A proline on an exposed strand, flanked by small hydrophobic residues and rimmed with lysines and arginines, marks this site on the acyl-[acyl-carrier-protein] thioesterase from Lachnospiraceae.

Target: MYVFTSKVRYSEVDAHGRLNEAGIINYFQDCSDFQSESLGVGVEYLMSIKHAWVLSSWHVIYEKGIKAGDEITIATWPTSFRGLIGTRNFAIYDATGEICAKAATIWAYVDITTGKPAKITEEVASRYTLESPLEMPKVERKIKLPEQMEAMTAFAVCKSHLDTNNHVNNGKYITMALEYLPEAFETYELRAEYKKSAVYGDMIYPQVKLDGDTFYVALCDEEGNIYAGVAFRKM

Starting minibinder, 77 residues: MYYDDFDDDDDLGGDSMFEIYIDAFEIVFHDPDEEGAKERLEEILSKLSPAQRKAVIELLKEFAKDLGSDDFYRFFR

Modelled complex:
């Protein structure tokens, strides 16, 4: 596994002084990137062989709040590589070693010249050590959105949303979705599904619905095709 | 991830061919015993052109050989 420690900065917390759902995912994404780079199979290497990882889904459980100034430990490890699918776990611990959040991701491996899924190469897979999965509630990769969602005001993808690859950063979709989350909603479980990438100048047409204990956000194009779907569930 | 240039599949109920490949792979190789797996796969395939259907089946055959798995033949005979 790969591990790093951090002190949560004021620039990383929301108006309530807390590291929100997206901030936690940002720490997870950094941890994953750090591991892959440390093993010589990060983005630069994959691009050199015309391959890429496409994030398909997040599943996050939020156990304990994290605030500005907290000392945290972030960990990540792959749990399986099989055919075109890779899976990865994450955890954040507080200074006492207690878990604050845990997560699982599903990734597809792609040949960027054809746009088709590709076999995860032995060179890439062998650089990692697979470890046992965390205990997580069982969920499907795909989110079944409710019917009759409410349309919200459309907005454009801005430069601040983009990652180093000129696509909307996967964590930024969570930040976008959080704009609609009802006040005082205490998320226990987050699910996200990524279906296609947005780029600078694309318009996003949000749709939302509170259905029981779950708040759904679908971030769509003008035709209603989904960029990302997010489900926030409370206890 | 910054891959978005392969988008010739807009008629597939909002899903790209890339999403179709992943869904089909998951049904056949990850969850072959789940109730309704055959029906879900047929629903996916019924929306495809003959060329697209062939492409999905060929990809699944390739991975069946690579994985050493007989699960492909549970869906295609």
């Amino acid at each position: 596994m790969y591990v790093f420690t951090s002190k949560v900065r004021y620039s990383e917390v929301d108006a309530h002084g807390r590291l929100n759902e997206a901030g936690i995912i940002n720490y997870f994404q950094d941890c994953s990137d750090f591991q892959s780079e440390s093993l010589g199979v990060g983005v630069e290497y994959l691009m050199s062989i015309k391959h890429a990882w496409v994030l398909s889904s997040w599943h996050v459980i939020y156990e304990k709040g994290i605030k500005a100034g907290d000392e945290i430990t972030i960990a990540t490890w792959p749990t399986s590589f099989r055919g075109l699918i890779g899976t990865r776990n994450f955890a954040i611990y507080d200074a006492t070693g207690e878990i604050c959040a845990k997560a699982a991701t599903i990734w597809a491996y792609v040949d960027i010249t054809t746009g088709k899924p590709a076999k995860i190469t032995e060179e890439v897979a062998s650089r990692y050590t697979l470890e046992s999965p965390l205990e997580m509630p069982k969920v499907e990769r795909k989110i079944k959105l409710p019917e009759q969602m409410e349309a919200m005001t459309a907005f454009a993808v801005c430069k601040s949303h983009l990652d180093t690859n000129n696509h909307v950063n996967n964590g930024k979709y969570i930040t976008m979705a959080l704009e609609y989350l009802p006040e005082a909603f205490e998320t226990y479980e987050l699910r996200a599904e990524y279906k296609k990438s947005a780029v600078y100048g694309d318009m996003i047409y949000p749709q939302v619905k509170l259905d029981g204990d779950t708040f759904y956000v679908a971030l769509c194009d003008e035709e209603g095709n989904i960029y990302a779907g997010v489900a926030f569930r409370k206890m | 991830m910054y891959y978005d240039d392969f988008d010739d599949d807009d008629d597939l109920g909002g899903d790209s061919m890339f999403e179709i490949y992943i869904d089909a792979f998951e049904i056949v190789f990850h969850d072959p015993d789940e109730e309704g797996a055959k029906e879900r796969l047929e629903e996916i395939l019924s929306k495809l052109s003959p060329a697209q259907r062939k492409a999905v089946i060929e990809l699944l055959k390739e991975f069946a050989k690579d994985l050493g798995s007989d699960d492909f033949y549970r869906f295609f005979r």

The structures and binding changes here are all predictions, and nothing has been measured. Each variant is compared with the parent, the best design so far, and its edits are kept only if it beats that parent. Edited residues are the binder's, and the residues they touch are the target's.

The first variant changes Tyr21 to Arg in helix 1, where the tyrosine lies against Lys116 and Pro117. Predicted affinity falls far below the parent's. Arginine reaches both residues, but puts a positive charge beside Lys116, so repulsion probably compounds the loss of the ring.

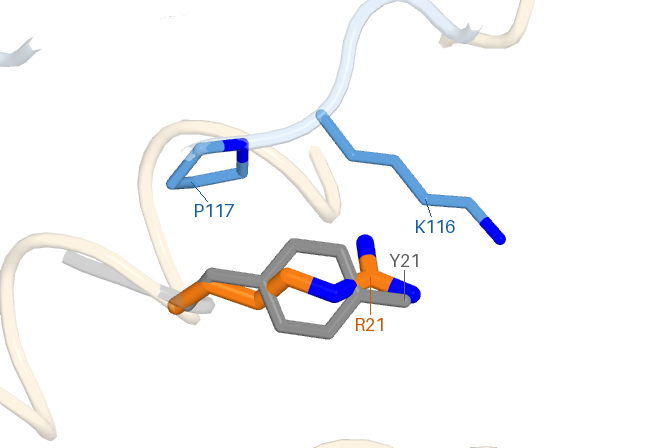
Tyr21 to Arg beside Lys116 and Pro117, with the old side chain gray, the new one orange and target residues blue. Only one of the repeated predictions is pictured each time, with dashes for its possible hydrogen bonds; the text follows the consensus of the predictions, so the two can differ.

Phe25 to Trp, a turn further along, alters a ring resting on Gly83, Leu84 and Ile85. This variant is modelled as about as good a binder as the parent. Tryptophan keeps those contacts and adds Arg82, suggesting room for a larger ring but little reward for it.

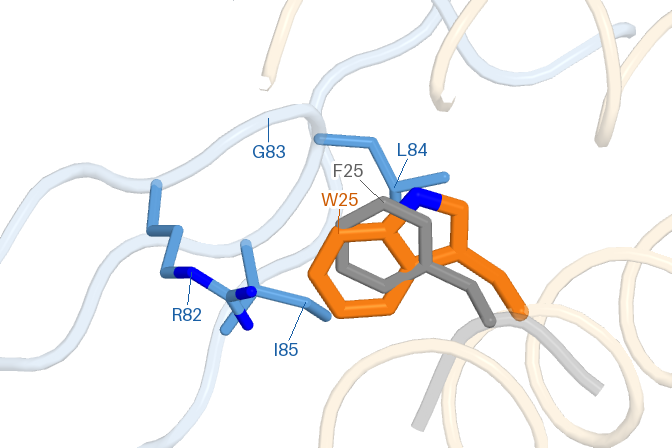
Phe25 to Trp against target residues Arg82 through Ile85.

Phe18 to Lys comes with Phe29 to Leu. Phe18 sits among Val54, Ala108, Val110 and Pro117, while Phe29 makes a backbone hydrogen bond to Arg82. The expected effect is much weaker binding. Leucine preserves that bond, whereas lysine abandons the hydrophobic patch to hydrogen-bond with the backbone of Tyr194. That makes lysine the likelier culprit, though the edits are not separated.

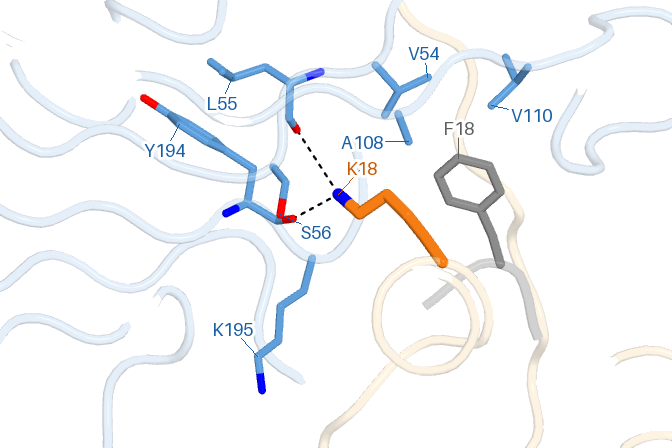
Phe18 to Lys near Val54, Ala108, Val110 and Tyr194.

Phe18 to Trp puts a larger ring on that same patch. It is predicted to weaken binding greatly. Tryptophan holds Val54 and Val110 but loses Ala108 and Pro117, so this spot seems to select for shape as well as hydrophobicity.

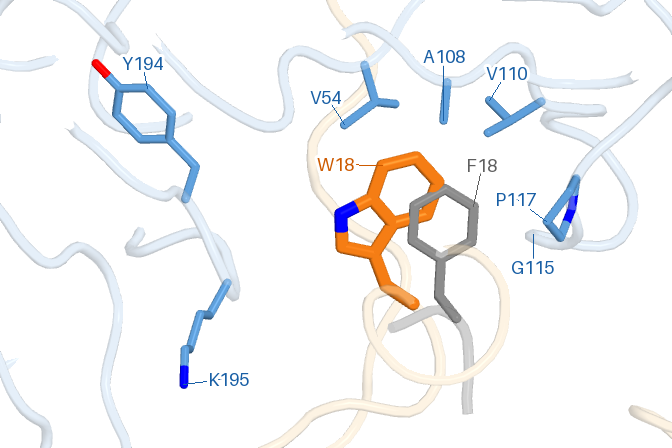
Phe18 to Trp among Val54, Ala108, Val110 and Pro117.

Ile22 to Glu replaces a helix 1 residue that touches Ala108. The computed call is that binding is sharply down. Glutamate contacts Ile85 and Ala108 and hydrogen-bonds to Ser56, but that probably cannot repay the cost of stripping water from a carboxylate in largely nonpolar surroundings.

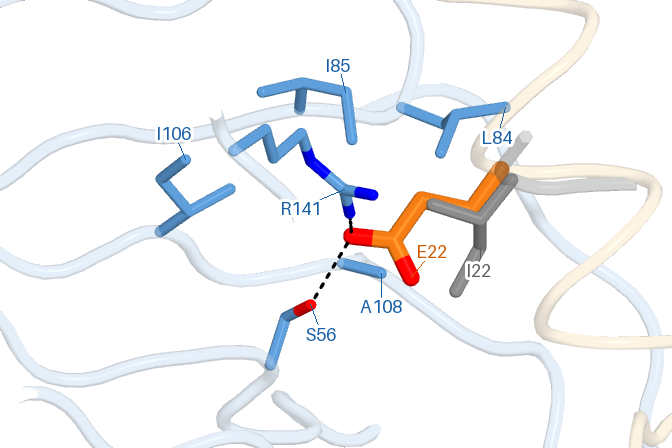
Ile22 to Glu near Ser56, Ile85 and Ala108.

Asp4 to Phe is in the binder's N-terminal loop, where the aspartate only grazes His167 and Ser197. The prediction is a probable wash. The ring finds Ala52 and Ile112, but contacts from a presumably flexible loop may be worth little.

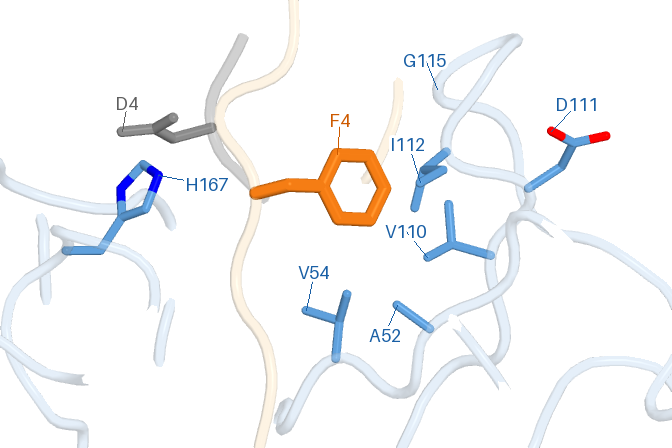
Asp4 to Phe near Ala52 and Ile112, with the old binder overlaid on the new pose.

Ile22 to Asp is paired with Tyr73 to Asp. Ile22 touches Ala108, while Tyr73, in helix 4, has no consistent target contact. Predicted affinity is greatly diminished. No reliable pose emerges, so there are no new contacts to read. An acid at 22 plausibly hurts as glutamate does, and losing Tyr73 could also unsettle the binder's fold.

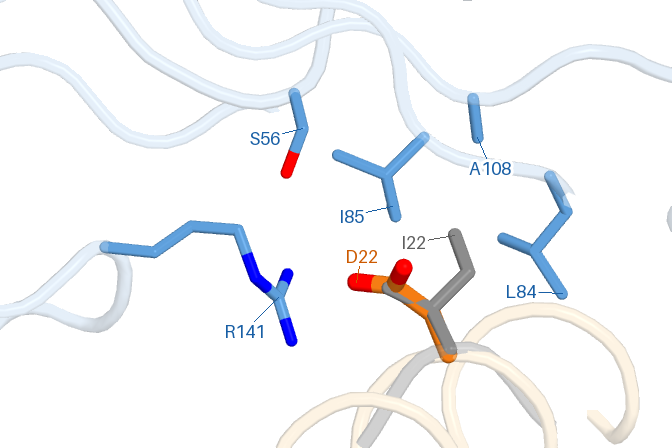
Ile22 to Asp, placed on the parent's pose near Ser56, Ile85 and Ala108.

Phe25 to Ile swaps the ring on Gly83, Leu84 and Ile85 for a branched aliphatic group. The variant is modelled as a far worse binder than the parent. It cannot be placed with confidence, but since tryptophan is tolerated, a broad aromatic face may be what this stretch needs.

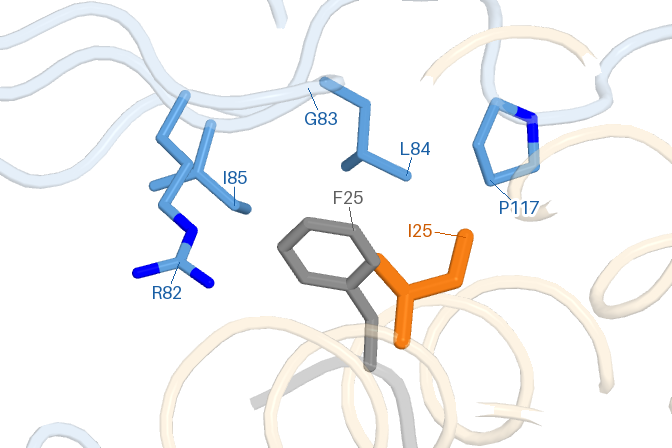
Phe25 to Ile beside Gly83, Leu84 and Ile85.

Tyr3 to Thr shortens a loop residue lying on Val110 and Ile112. Binding is expected to get neither stronger nor weaker. Threonine meets Asn170 instead, which suggests that the tyrosine's contacts are dispensable.

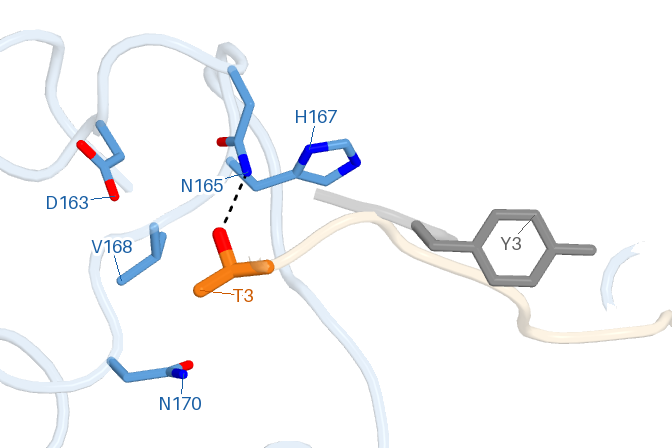
Tyr3 to Thr near Asn165 and Asn170, with the old binder overlaid on the new pose.

Asp15 to Glu and Phe18 to Tyr together alter a salt bridge to Lys195 and the ring on the Val54 patch. The pair is predicted to weaken binding severely. Glutamate pairs with Lys142 instead, and tyrosine retains only Val54. A poorly accommodated hydroxyl would fit the other results at 18, although the glutamate may contribute.

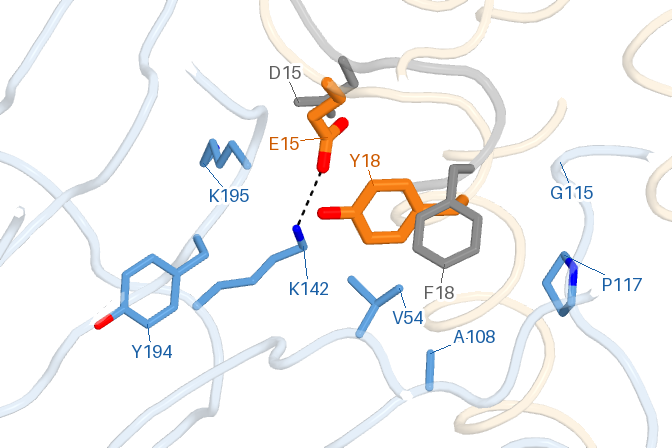
Phe18 to Tyr and Asp15 to Glu near Val54, Pro117, Lys142 and Lys195.

Tyr3 to Gly comes with Phe63 to Trp. Tyr3 touches Val110 and Ile112, and Phe63, in helix 3, meets Gly83, Leu84, Ala118 and Lys119. The call is that predicted binding is far down. Glycine hardly reaches the target and tryptophan keeps the same partners, while binder Leu67 loses Arg82. The contacts do not settle whether extra bulk or a looser loop is responsible.

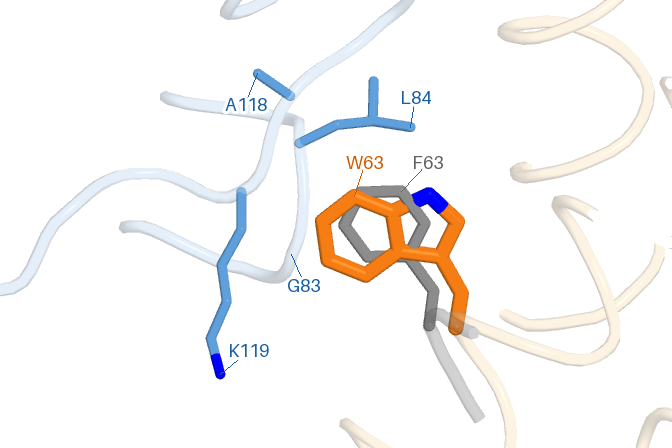
Phe63 to Trp among Gly83, Leu84, Ala118 and Lys119.

Tyr21 to Val puts a small hydrophobic residue where the ring meets Lys116 and Pro117. The prediction is a probable impairment. Valine keeps only Pro117, and binder Leu59 loses its own contact with that proline. Taken with the arginine result, this points to a preference for a ring here.

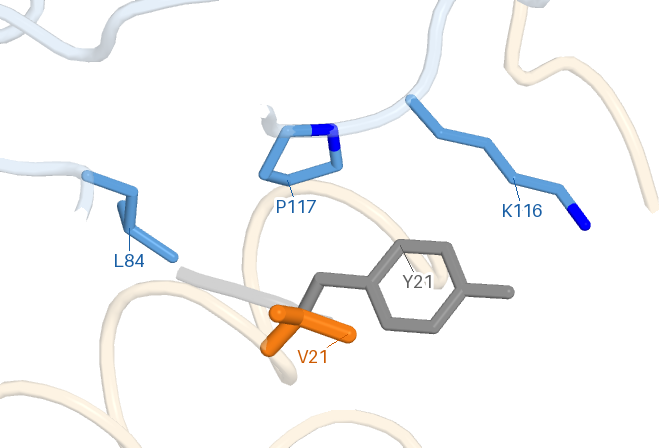
Tyr21 to Val near Leu84, Lys116 and Pro117.

Phe6 to Asn replaces a loop ring that touches Gly115. Computed affinity is essentially retained. Asparagine finds no lasting partner, so the original contact apparently adds little.

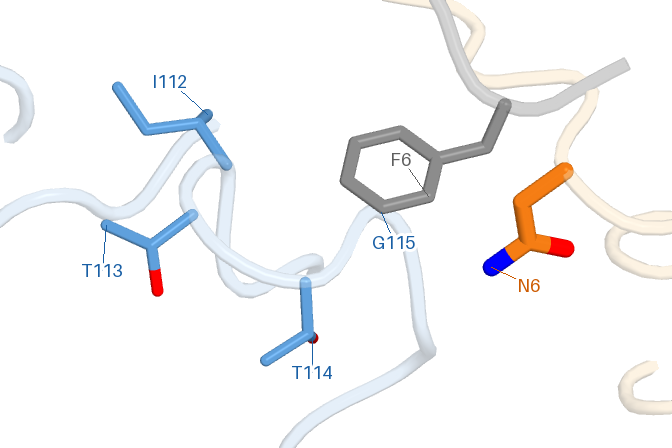
Phe6 to Asn beside target residues Ile112 through Gly115.

Met1 to Leu changes the terminal residue, which rests on Ala52. This variant is expected to bind about as well as the parent. Leucine settles on Gln29 and Trp107, consistent with a tail that can move at little cost.

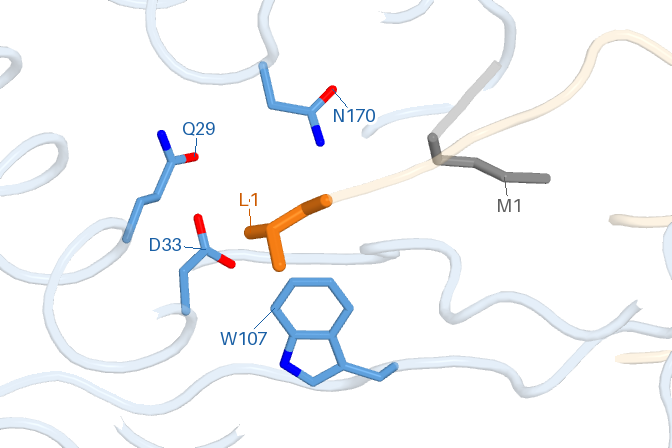
Met1 to Leu near Gln29 and Trp107, with the old binder overlaid on the new pose.

Phe25 to Arg brings a charge to the position covering Gly83, Leu84 and Ile85. The predicted effect is much weaker binding. There is no dependable pose to inspect, but the aromatic face is again missing, and the target's nearby Arg82 may repel the new charge.

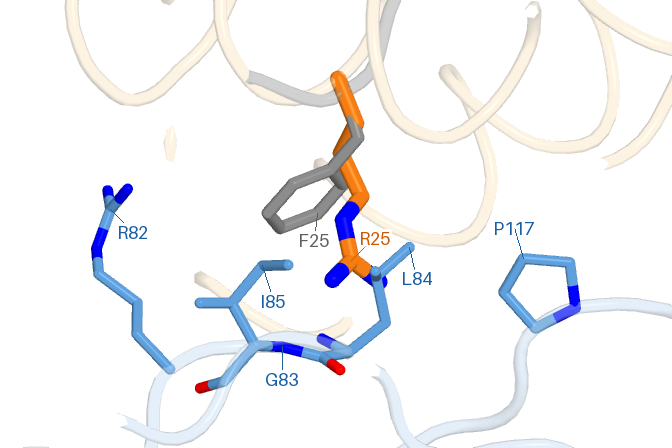
Phe25 to Arg, placed on the parent's pose beside target residues Arg82 through Ile85.

Asp4 to Glu is combined with Asp66 to Asn. Asp4 skims His167 and Ser197, while Asp66, in helix 3, forms a salt bridge with Lys119. The combination is predicted to weaken binding. Glutamate leans on His167, and asparagine still touches Lys119 but without the charge pairing. Since position 4 tolerates phenylalanine, the lost bridge is the likelier cause.

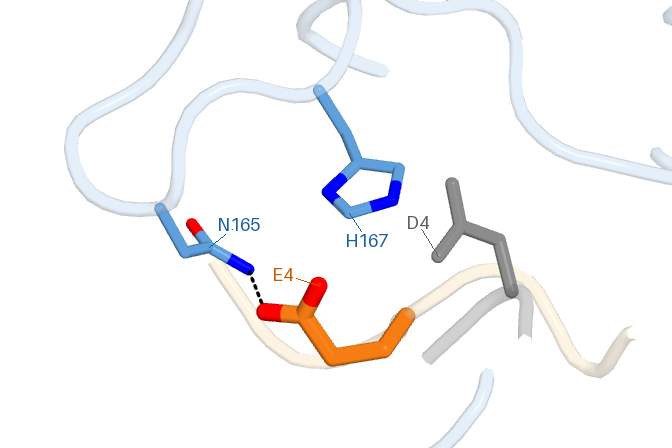
Asp4 to Glu near Asn165 and His167, with the old binder overlaid on the new pose.

Ile22 to Phe and Leu59 to Phe change residues touching Ala108 and Pro117, respectively. The computed call is that binding is up, and this variant becomes the parent. Phe22 spans Ser56, Leu84, Ile85, Ala108 and Arg141, while Phe59, from helix 3, keeps Pro117 and adds Leu84. Both rings plausibly fill spare space, but neither can be credited alone.

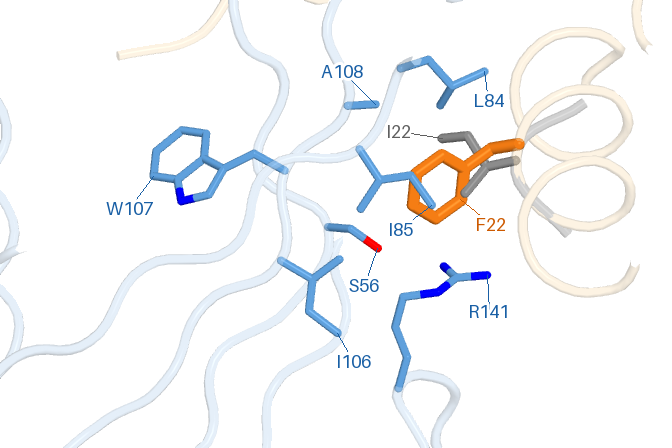
Ile22 to Phe among Ser56, Leu84, Ile85, Ala108 and Arg141.

His30 to Met, made on that parent, replaces a helix 1 residue touching Ile85. The prediction is a probable improvement, and the edit is kept. Methionine holds Ile85 and also reaches Arg82, perhaps because its flexible, nonpolar chain can lie along the arginine's aliphatic stem.

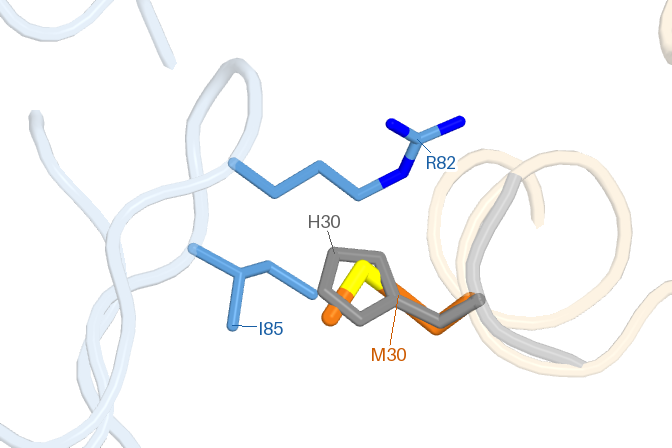
His30 to Met beside Arg82 and Ile85.

The best design overall carries Ile22 to Phe, His30 to Met and Leu59 to Phe. It is predicted to bind better than the start, with a confidently modelled interface.

Final sequence: MYYDDFDDDDDLGGDSMFEIYFDAFEIVFMDPDEEGAKERLEEILSKLSPAQRKAVIEFLKEFAKDLGSDDFYRFFR

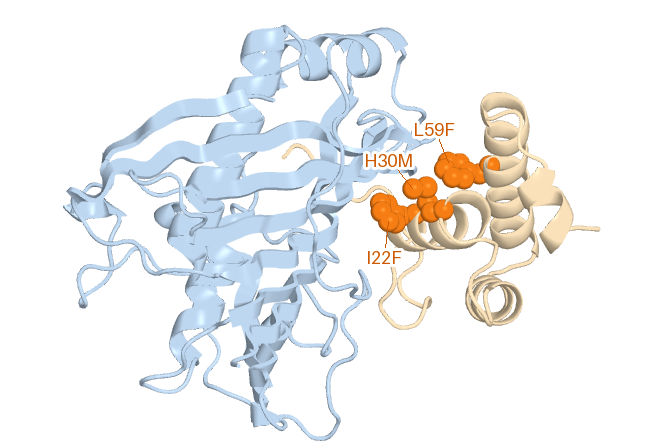
The final complex, with the target pale blue, the binder pale orange and side chains that differ from the start as orange spheres.

For this target, the predictions favor an aromatic face on binder helices 1 and 3, with each ring matched to its spot. That means Phe18 on the Val54 patch, Tyr21 against Lys116 and Pro117, and Phe or Trp at 25 over Gly83 to Ile85. They also favor Phe22 and Phe59 together around Leu84, Met30 by Arg82, and keeping Phe63. Around this core, binder acids at 15, 19, 23, 26, 66 and 71 pair with the target's basic rim, though none is tested alone.

The things to avoid are acids at 22, arginine or smaller aliphatic residues at 21 and 25, and replacements for Phe18, even aromatic ones. Single edits at positions 1, 3, 4 and 6 barely move predicted binding, so the helices appear to carry the interface.